# Designing a minibinder against a HicB family protein

The binder covers a mixed surface of strands, loop and helix on a HicB family protein from an unclassified Polynucleobacter. Polar and hydrophobic side chains both line this site.

Target sequence: MFKYPATLSKDGRNILVTFKDVPEAITFGKNEDEALLNAVDALETGLSFYVDARKGLPKPSRIKKGQKFVSPSALECAKLGVYQAMFDQGIKKSELARRLGWHMPQIDRLFDLKHSSRFDQIEAAAKVLGRHIEVTVAA

Starting design, a helical minibinder of 69 residues: GEKAIKIMAERLGLSEEDEERFAEAFDKISSDEQMEVVKLFMSYSHILPEMSPEERMAVRNELMELMAR

Predicted starting complex, target first:
Amino acid sequence: MFKYPATLSKDGRNILVTFKDVPEAITFGKNEDEALLNAVDALETGLSFYVDARKGLPKPSRIKKGQKFVSPSALECAKLGVYQAMFDQGIKKSELARRLGWHMPQIDRLFDLKHSSRFDQIEAAAKVLGRHIEVTVAA
Amino acid sequence: GEKAIKIMAERLGLSEEDEERFAEAFDKISSDEQMEVVKLFMSYSHILPEMSPEERMAVRNELMELMAR
């Protein structure tokens, strides 16, 4: 689960969004709804830098009063979950490709947060890492 | 706005004079153009701490050129 606390503050005619845990992620909107929508994209971009650098993902802080949680899209959360599992296990991309019977470009696209991966491929990658994806559509 | 400008200026290591020039340019452009500037800034944000002053100046100049269009 990749829920990050975001700080929303008035900034002239806009509402600025910043993330303590992902300082690379900065955005704004003309109102709170637009700012939060833009915050999803900013958070995804910010986290992509850690994936591209093969770094551990920032751990979300506890939420403080006045903050709001922001998460990547469900698809990107699944992809980030696979990345985290691979990172935590110390498994390289080449080993993951070998387990899946995939070519390296398929692995590169899986961890490219700009690429819309197929969900069955994300599930397959999770399985070879010993993980299970659970999905809930909540009210 | 002032908060966004402050964040970018601090991470770019701008002088007070350069921050004022940056702010003047940023405040004159549309919100859509401001978003493009912030996105370009974000593309460098993860490596800014490792950049030399000359490299940060190059990023600042790139942002200024974007705002001048």

At the start, binder helix 1 meets target K10, D11 and P23, while helix 3 lies across target E24 to F28 and reaches A42, T45 and F49 on a target helix. Every structure and outcome here is computed, and none comes from a measurement. Each candidate is made from the best design so far and compared with it.

## K3N and S43W

With K3N and S43W, the candidate ranks worse. In binder helix 1, N3 still touches target D11 but lacks lysine's hydrogen bond to the target K10 backbone. In helix 3, W43 rests against target F49, which serine only grazes. The lost bond is a plausible cause, though the two effects cannot be separated.

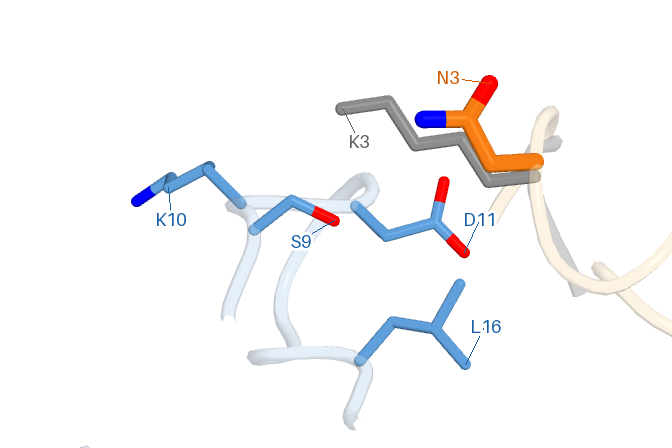
K3N near target K10 and D11, with the old side chain gray, the new one orange and target residues blue. Only one of the repeated predictions is pictured each time, with dashes for its possible hydrogen bonds; the text follows the consensus of the predictions, so the two can differ.

## K3Y and R11S

K3Y with R11S is predicted to bind much more weakly. Binder helix 1 loses hydrogen bonds to the target backbone at both K10 and P23, and the short S11 has no stable partner. New bonds from binder S31 and Q34 to target N14 apparently cannot compensate.

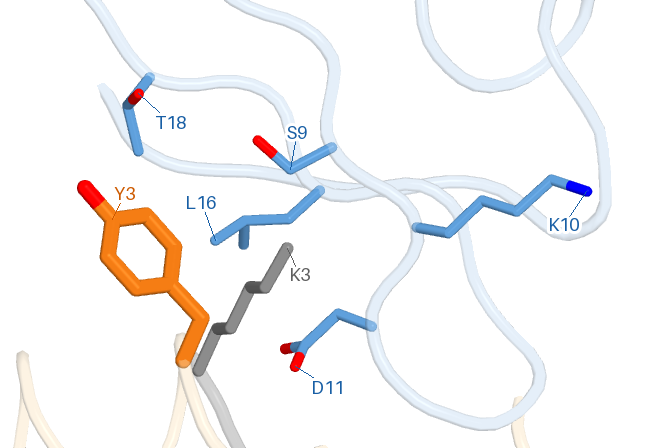
K3Y beside target S9, K10, D11 and L16.

## K3A and M35Q

The calculation disfavors K3A with M35Q. In binder helix 3, Q35 stays against target F28 and adds hydrogen bonds to that residue's backbone and to target T27. Alanine, however, cannot make lysine's bond to target K10, a loss shared by every candidate up to here.

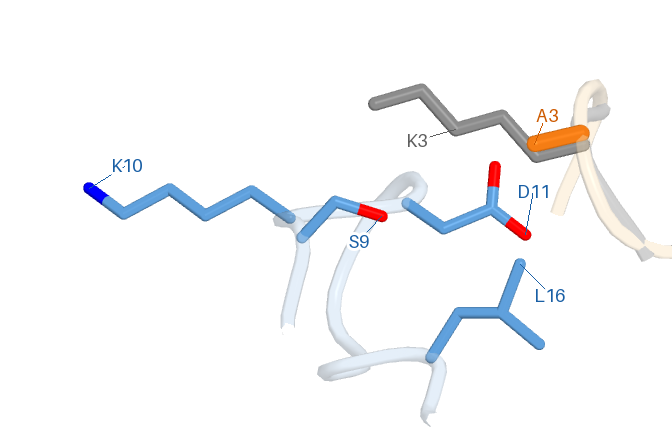
K3A with target K10, D11 and L16.

## Q34L and H46I

Q34L and H46I, both in helix 3, come out far behind in the prediction. Binder L34 touches target F28, as glutamine does. I46 retains target F49 but trades target E24 for Y50. A branched, nonpolar side chain may fit poorly near the acidic E24, although either change could be responsible.

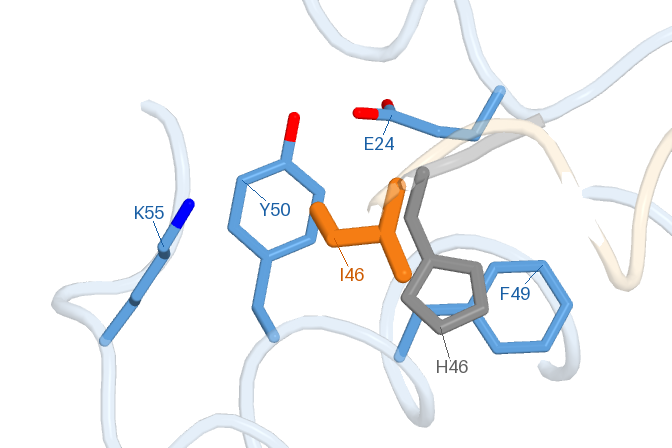
H46I among target E24, F49 and Y50.

## E2R and D27N

E2R with D27N ranks about the same, so the starting design stays. Binder position 2 bonds to target D11 through its backbone, which may explain why reversing its charge is tolerated. Position 27, in helix 2, has no lasting target contact in either form.

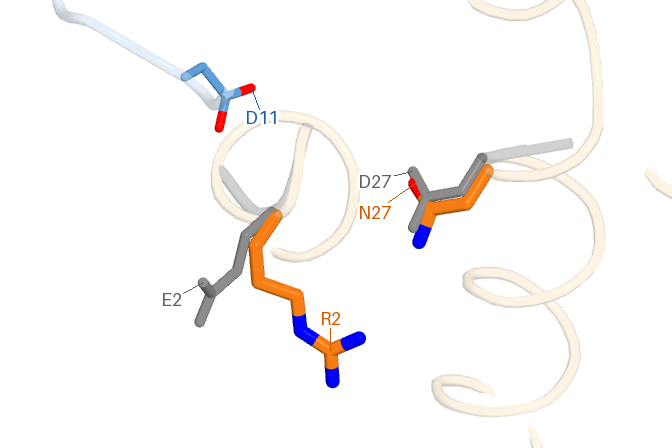
E2R and D27N, shown with target D11.

## G1M and M42V

The candidate carrying G1M and M42V is predicted to bind more tightly, and both changes are kept. At the binder's N-terminus, glycine hardly reaches target D11, whereas methionine lies against target D11, N14 and F28. In helix 3, V42 only brushes the surface, giving up methionine's packing against target E24, A25, A42 and T45. The gain could reflect new terminal packing, less bulk under helix 3, or both.

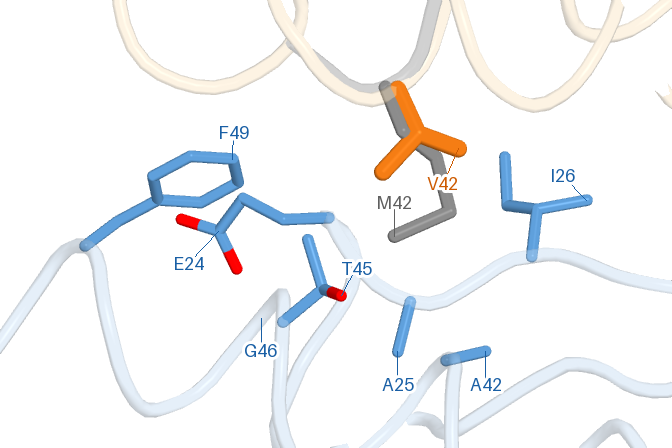
M42V facing target E24, A25, I26, A42 and T45.

## M35I and V42M

Combining M35I with the reversion V42M ranks far worse. Binder I35 still meets target F28 and M42 regains its broad contacts, while R11 stops packing against target P23. More contact at one position thus need not mean a better design. Methionine may hold helix 3 in a poorer position, or the branched isoleucine may suit the helix less well.

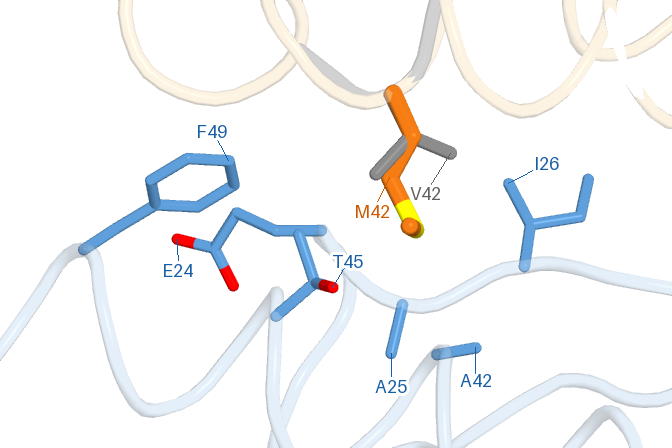
V42M with target E24, I26, A42 and T45.

## A4L and H46G

A4L and H46G come out ahead in the prediction and join the best design so far. In helix 1, L4 keeps its backbone bond to target D11 and reaches the hydrophobic target residues L16, I26 and F28. G46 gives up histidine's packing on target F49, but binder I47 now meets F49, and V42 meets target T45. Binder M1, R11 and V38 each lose some packing. Leucine plausibly covers a greasy patch while glycine lets helix 3 settle.

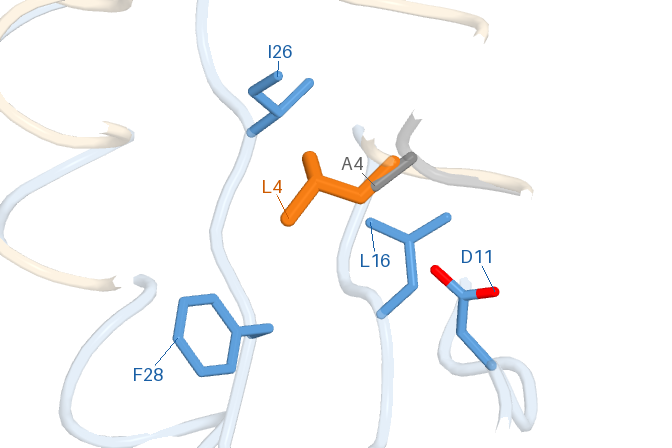
A4L beside target D11, L16, I26 and F28.

## V38T and Y44F

V38T with Y44F leaves the ranking essentially unchanged, and neither is kept. The more polar T38 only skims target F28, where valine packs, and binder position 44 remains at the fringe of target F49. Binder L4 and F41 slip off target I26 while R11 regains packing on target P23, perhaps an even trade.

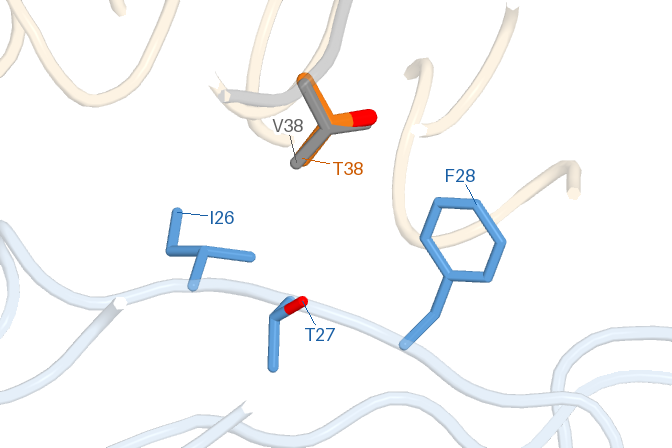
V38T next to target I26, T27 and F28.

## R11Q and G46H

R11Q plus G46H is disfavored by the calculation. Binder Q11 lacks arginine's hydrogen bond to the target P23 backbone. H46 leans on target E24 and F49, and binder K39 gains a salt bridge to target D41, but binder L4, F41 and V42 all leave target I26. Either the missing bond or the restored bulk could explain the result.

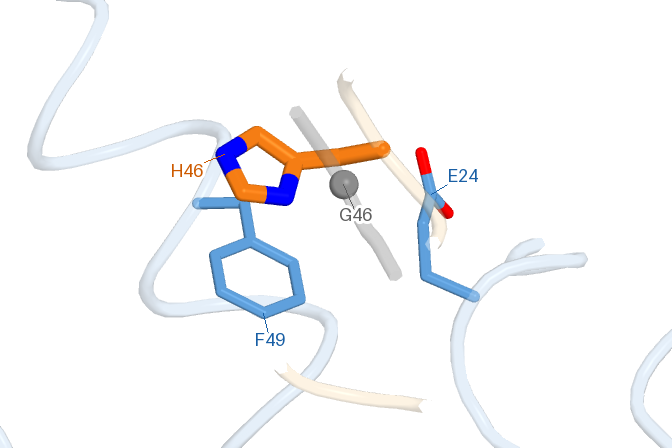
G46H with target E24 and F49.

## I47R and E54A

The prediction is about level for I47R with E54A, and neither is carried forward. Binder R47 contacts target F49 as isoleucine does, possibly through its aliphatic stem. Position 54, in helix 4, has no steady partner on the target before or after.

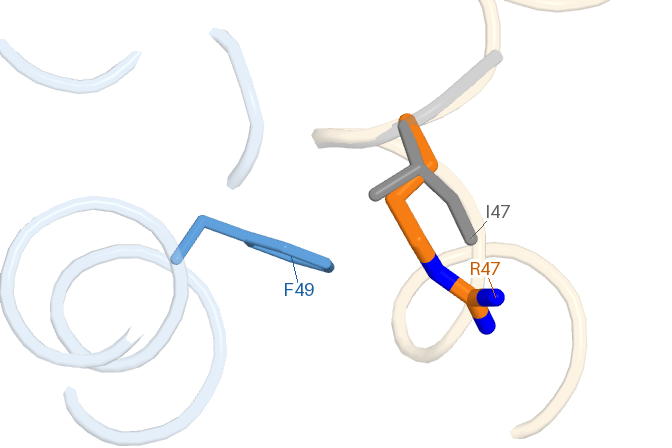
I47R beside target F49.

## K3R and V38M

K3R with V38M is predicted to bind more weakly. Arginine preserves the positive charge but bonds to target S9 instead of the K10 backbone and loses target L16, suggesting that charge alone is insufficient here. The longer M38 adds contact with target T27, while binder Q34 loses target F28 and F41 loses target I26.

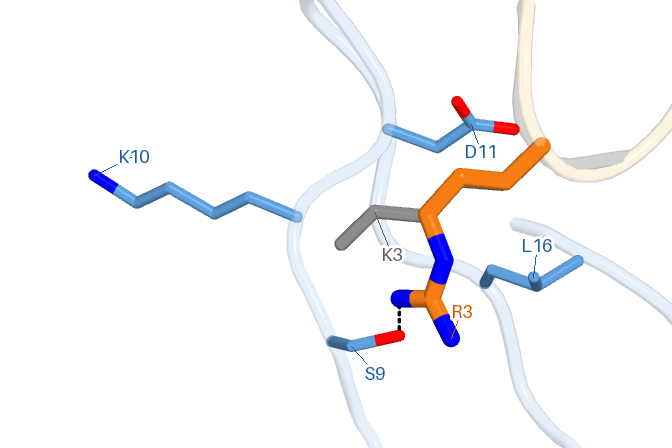
K3R among target S9, K10, D11 and L16.

## E2S and V38H

E2S and V38H together fall far behind in the prediction. Binder H38 bonds to the target I26 backbone and spreads over I26 to F28. Meanwhile the N-terminus loosens: S2 loses the backbone bond to target D11, K3 its bond to target K10, and M1 its packing on target N14 and F28. The bulky histidine may displace this segment, though E2S could also contribute.

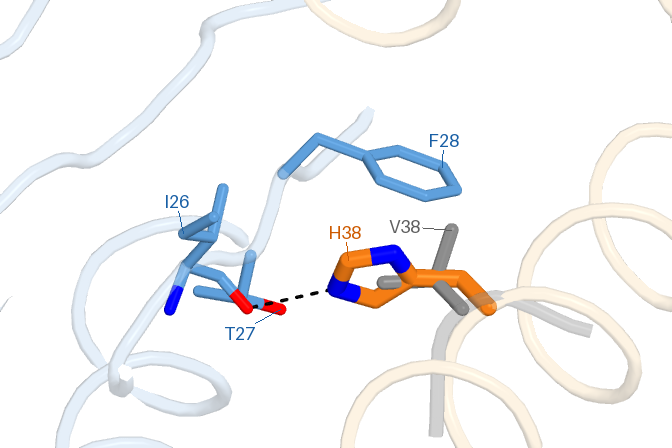
V38H against target I26, T27 and F28.

## V42I and I47Y

V42I with I47Y ranks on a par with the best design so far and is not kept. Binder I42 adds target A42 to valine's contacts, and Y47 stays on target F49. Both positions seem to accept these larger residues, even though binder L4 and F41 lose target I26.

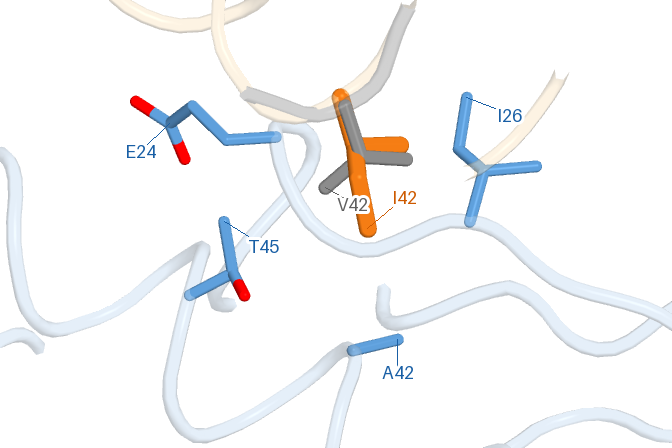
V42I near target I26, A42 and T45.

## M1G and G46P

M1G with G46P makes little difference to the prediction, so neither is adopted. Binder G1 exchanges packing on target N14 and F28 for a backbone bond to target D11. Binder P46, V42 and S45 gain contact with target F49, while L4, F41 and V42 release target I26. Either M1 is dispensable or the new contacts offset its loss.

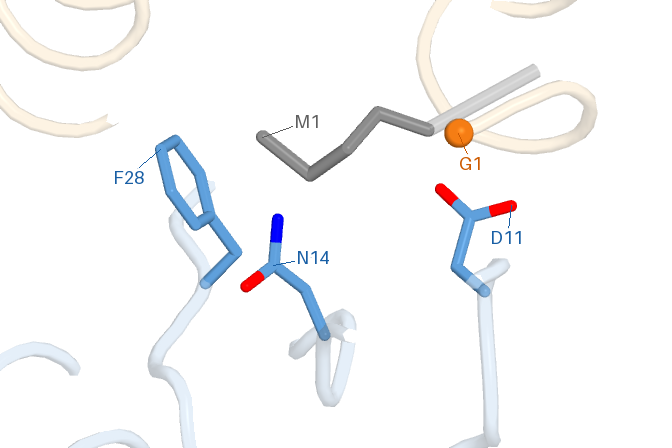
M1G with target D11, N14 and F28.

## F22L and E50S

The calculation is indifferent to F22L with E50S, and the best design so far stands. Neither binder position, in helices 2 and 3 respectively, holds a target contact before or after. Binder L4 and F41 again lose target I26, which suggests that these particular contacts are marginal.

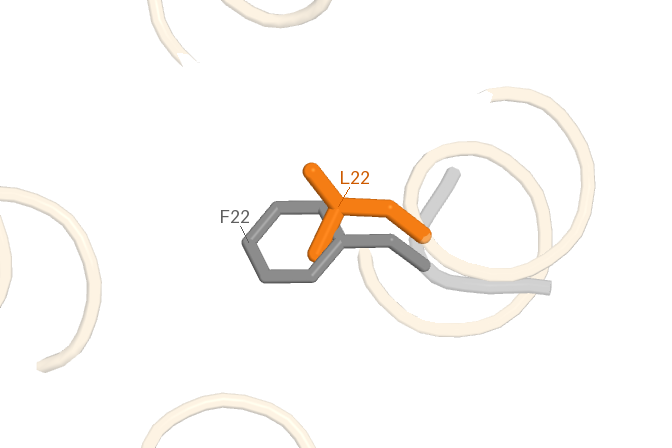
F22L, with no target residue close enough to draw.

## The design with G1M, A4L, M42V and H46G

The overall best design carries G1M, A4L, M42V and H46G. It ranks far better than the start, and its interface is predicted with confidence.

Final sequence: MEKLIKIMAERLGLSEEDEERFAEAFDKISSDEQMEVVKLFVSYSGILPEMSPEERMAVRNELMELMAR

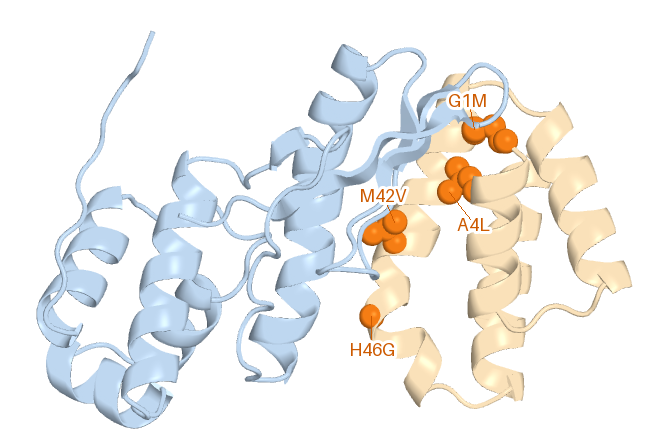
The final complex, with the target pale blue, the binder pale orange and side chains that differ from the start as orange spheres.

## What this target wants from a binder

Because all changes come in pairs, preferences at single positions are inferences. In helix 1, the predictions favor backbone hydrogen bonds from binder residues 2 to 4 to target D11, lysine at 3 bonding to the target K10 backbone, and arginine at 11 bonding to the target P23 backbone. Every candidate that replaces K3 or R11 ranks worse.

They also favor hydrophobic cover for target L16, I26 and F28, supplied by binder L4, M35, V38 and F41, with help from Q34 and the seemingly optional M1. Further along helix 3, valine or isoleucine suits position 42, glycine or proline suits 46, and S45 bonds to the target E24 backbone. Position 47 can meet target F49 with isoleucine, arginine or tyrosine.

The predictions argue against methionine or histidine at binder position 38, methionine at 42, and histidine or isoleucine at 46. Along this face of the helix, compact side chains are favored even where larger ones touch more of the target.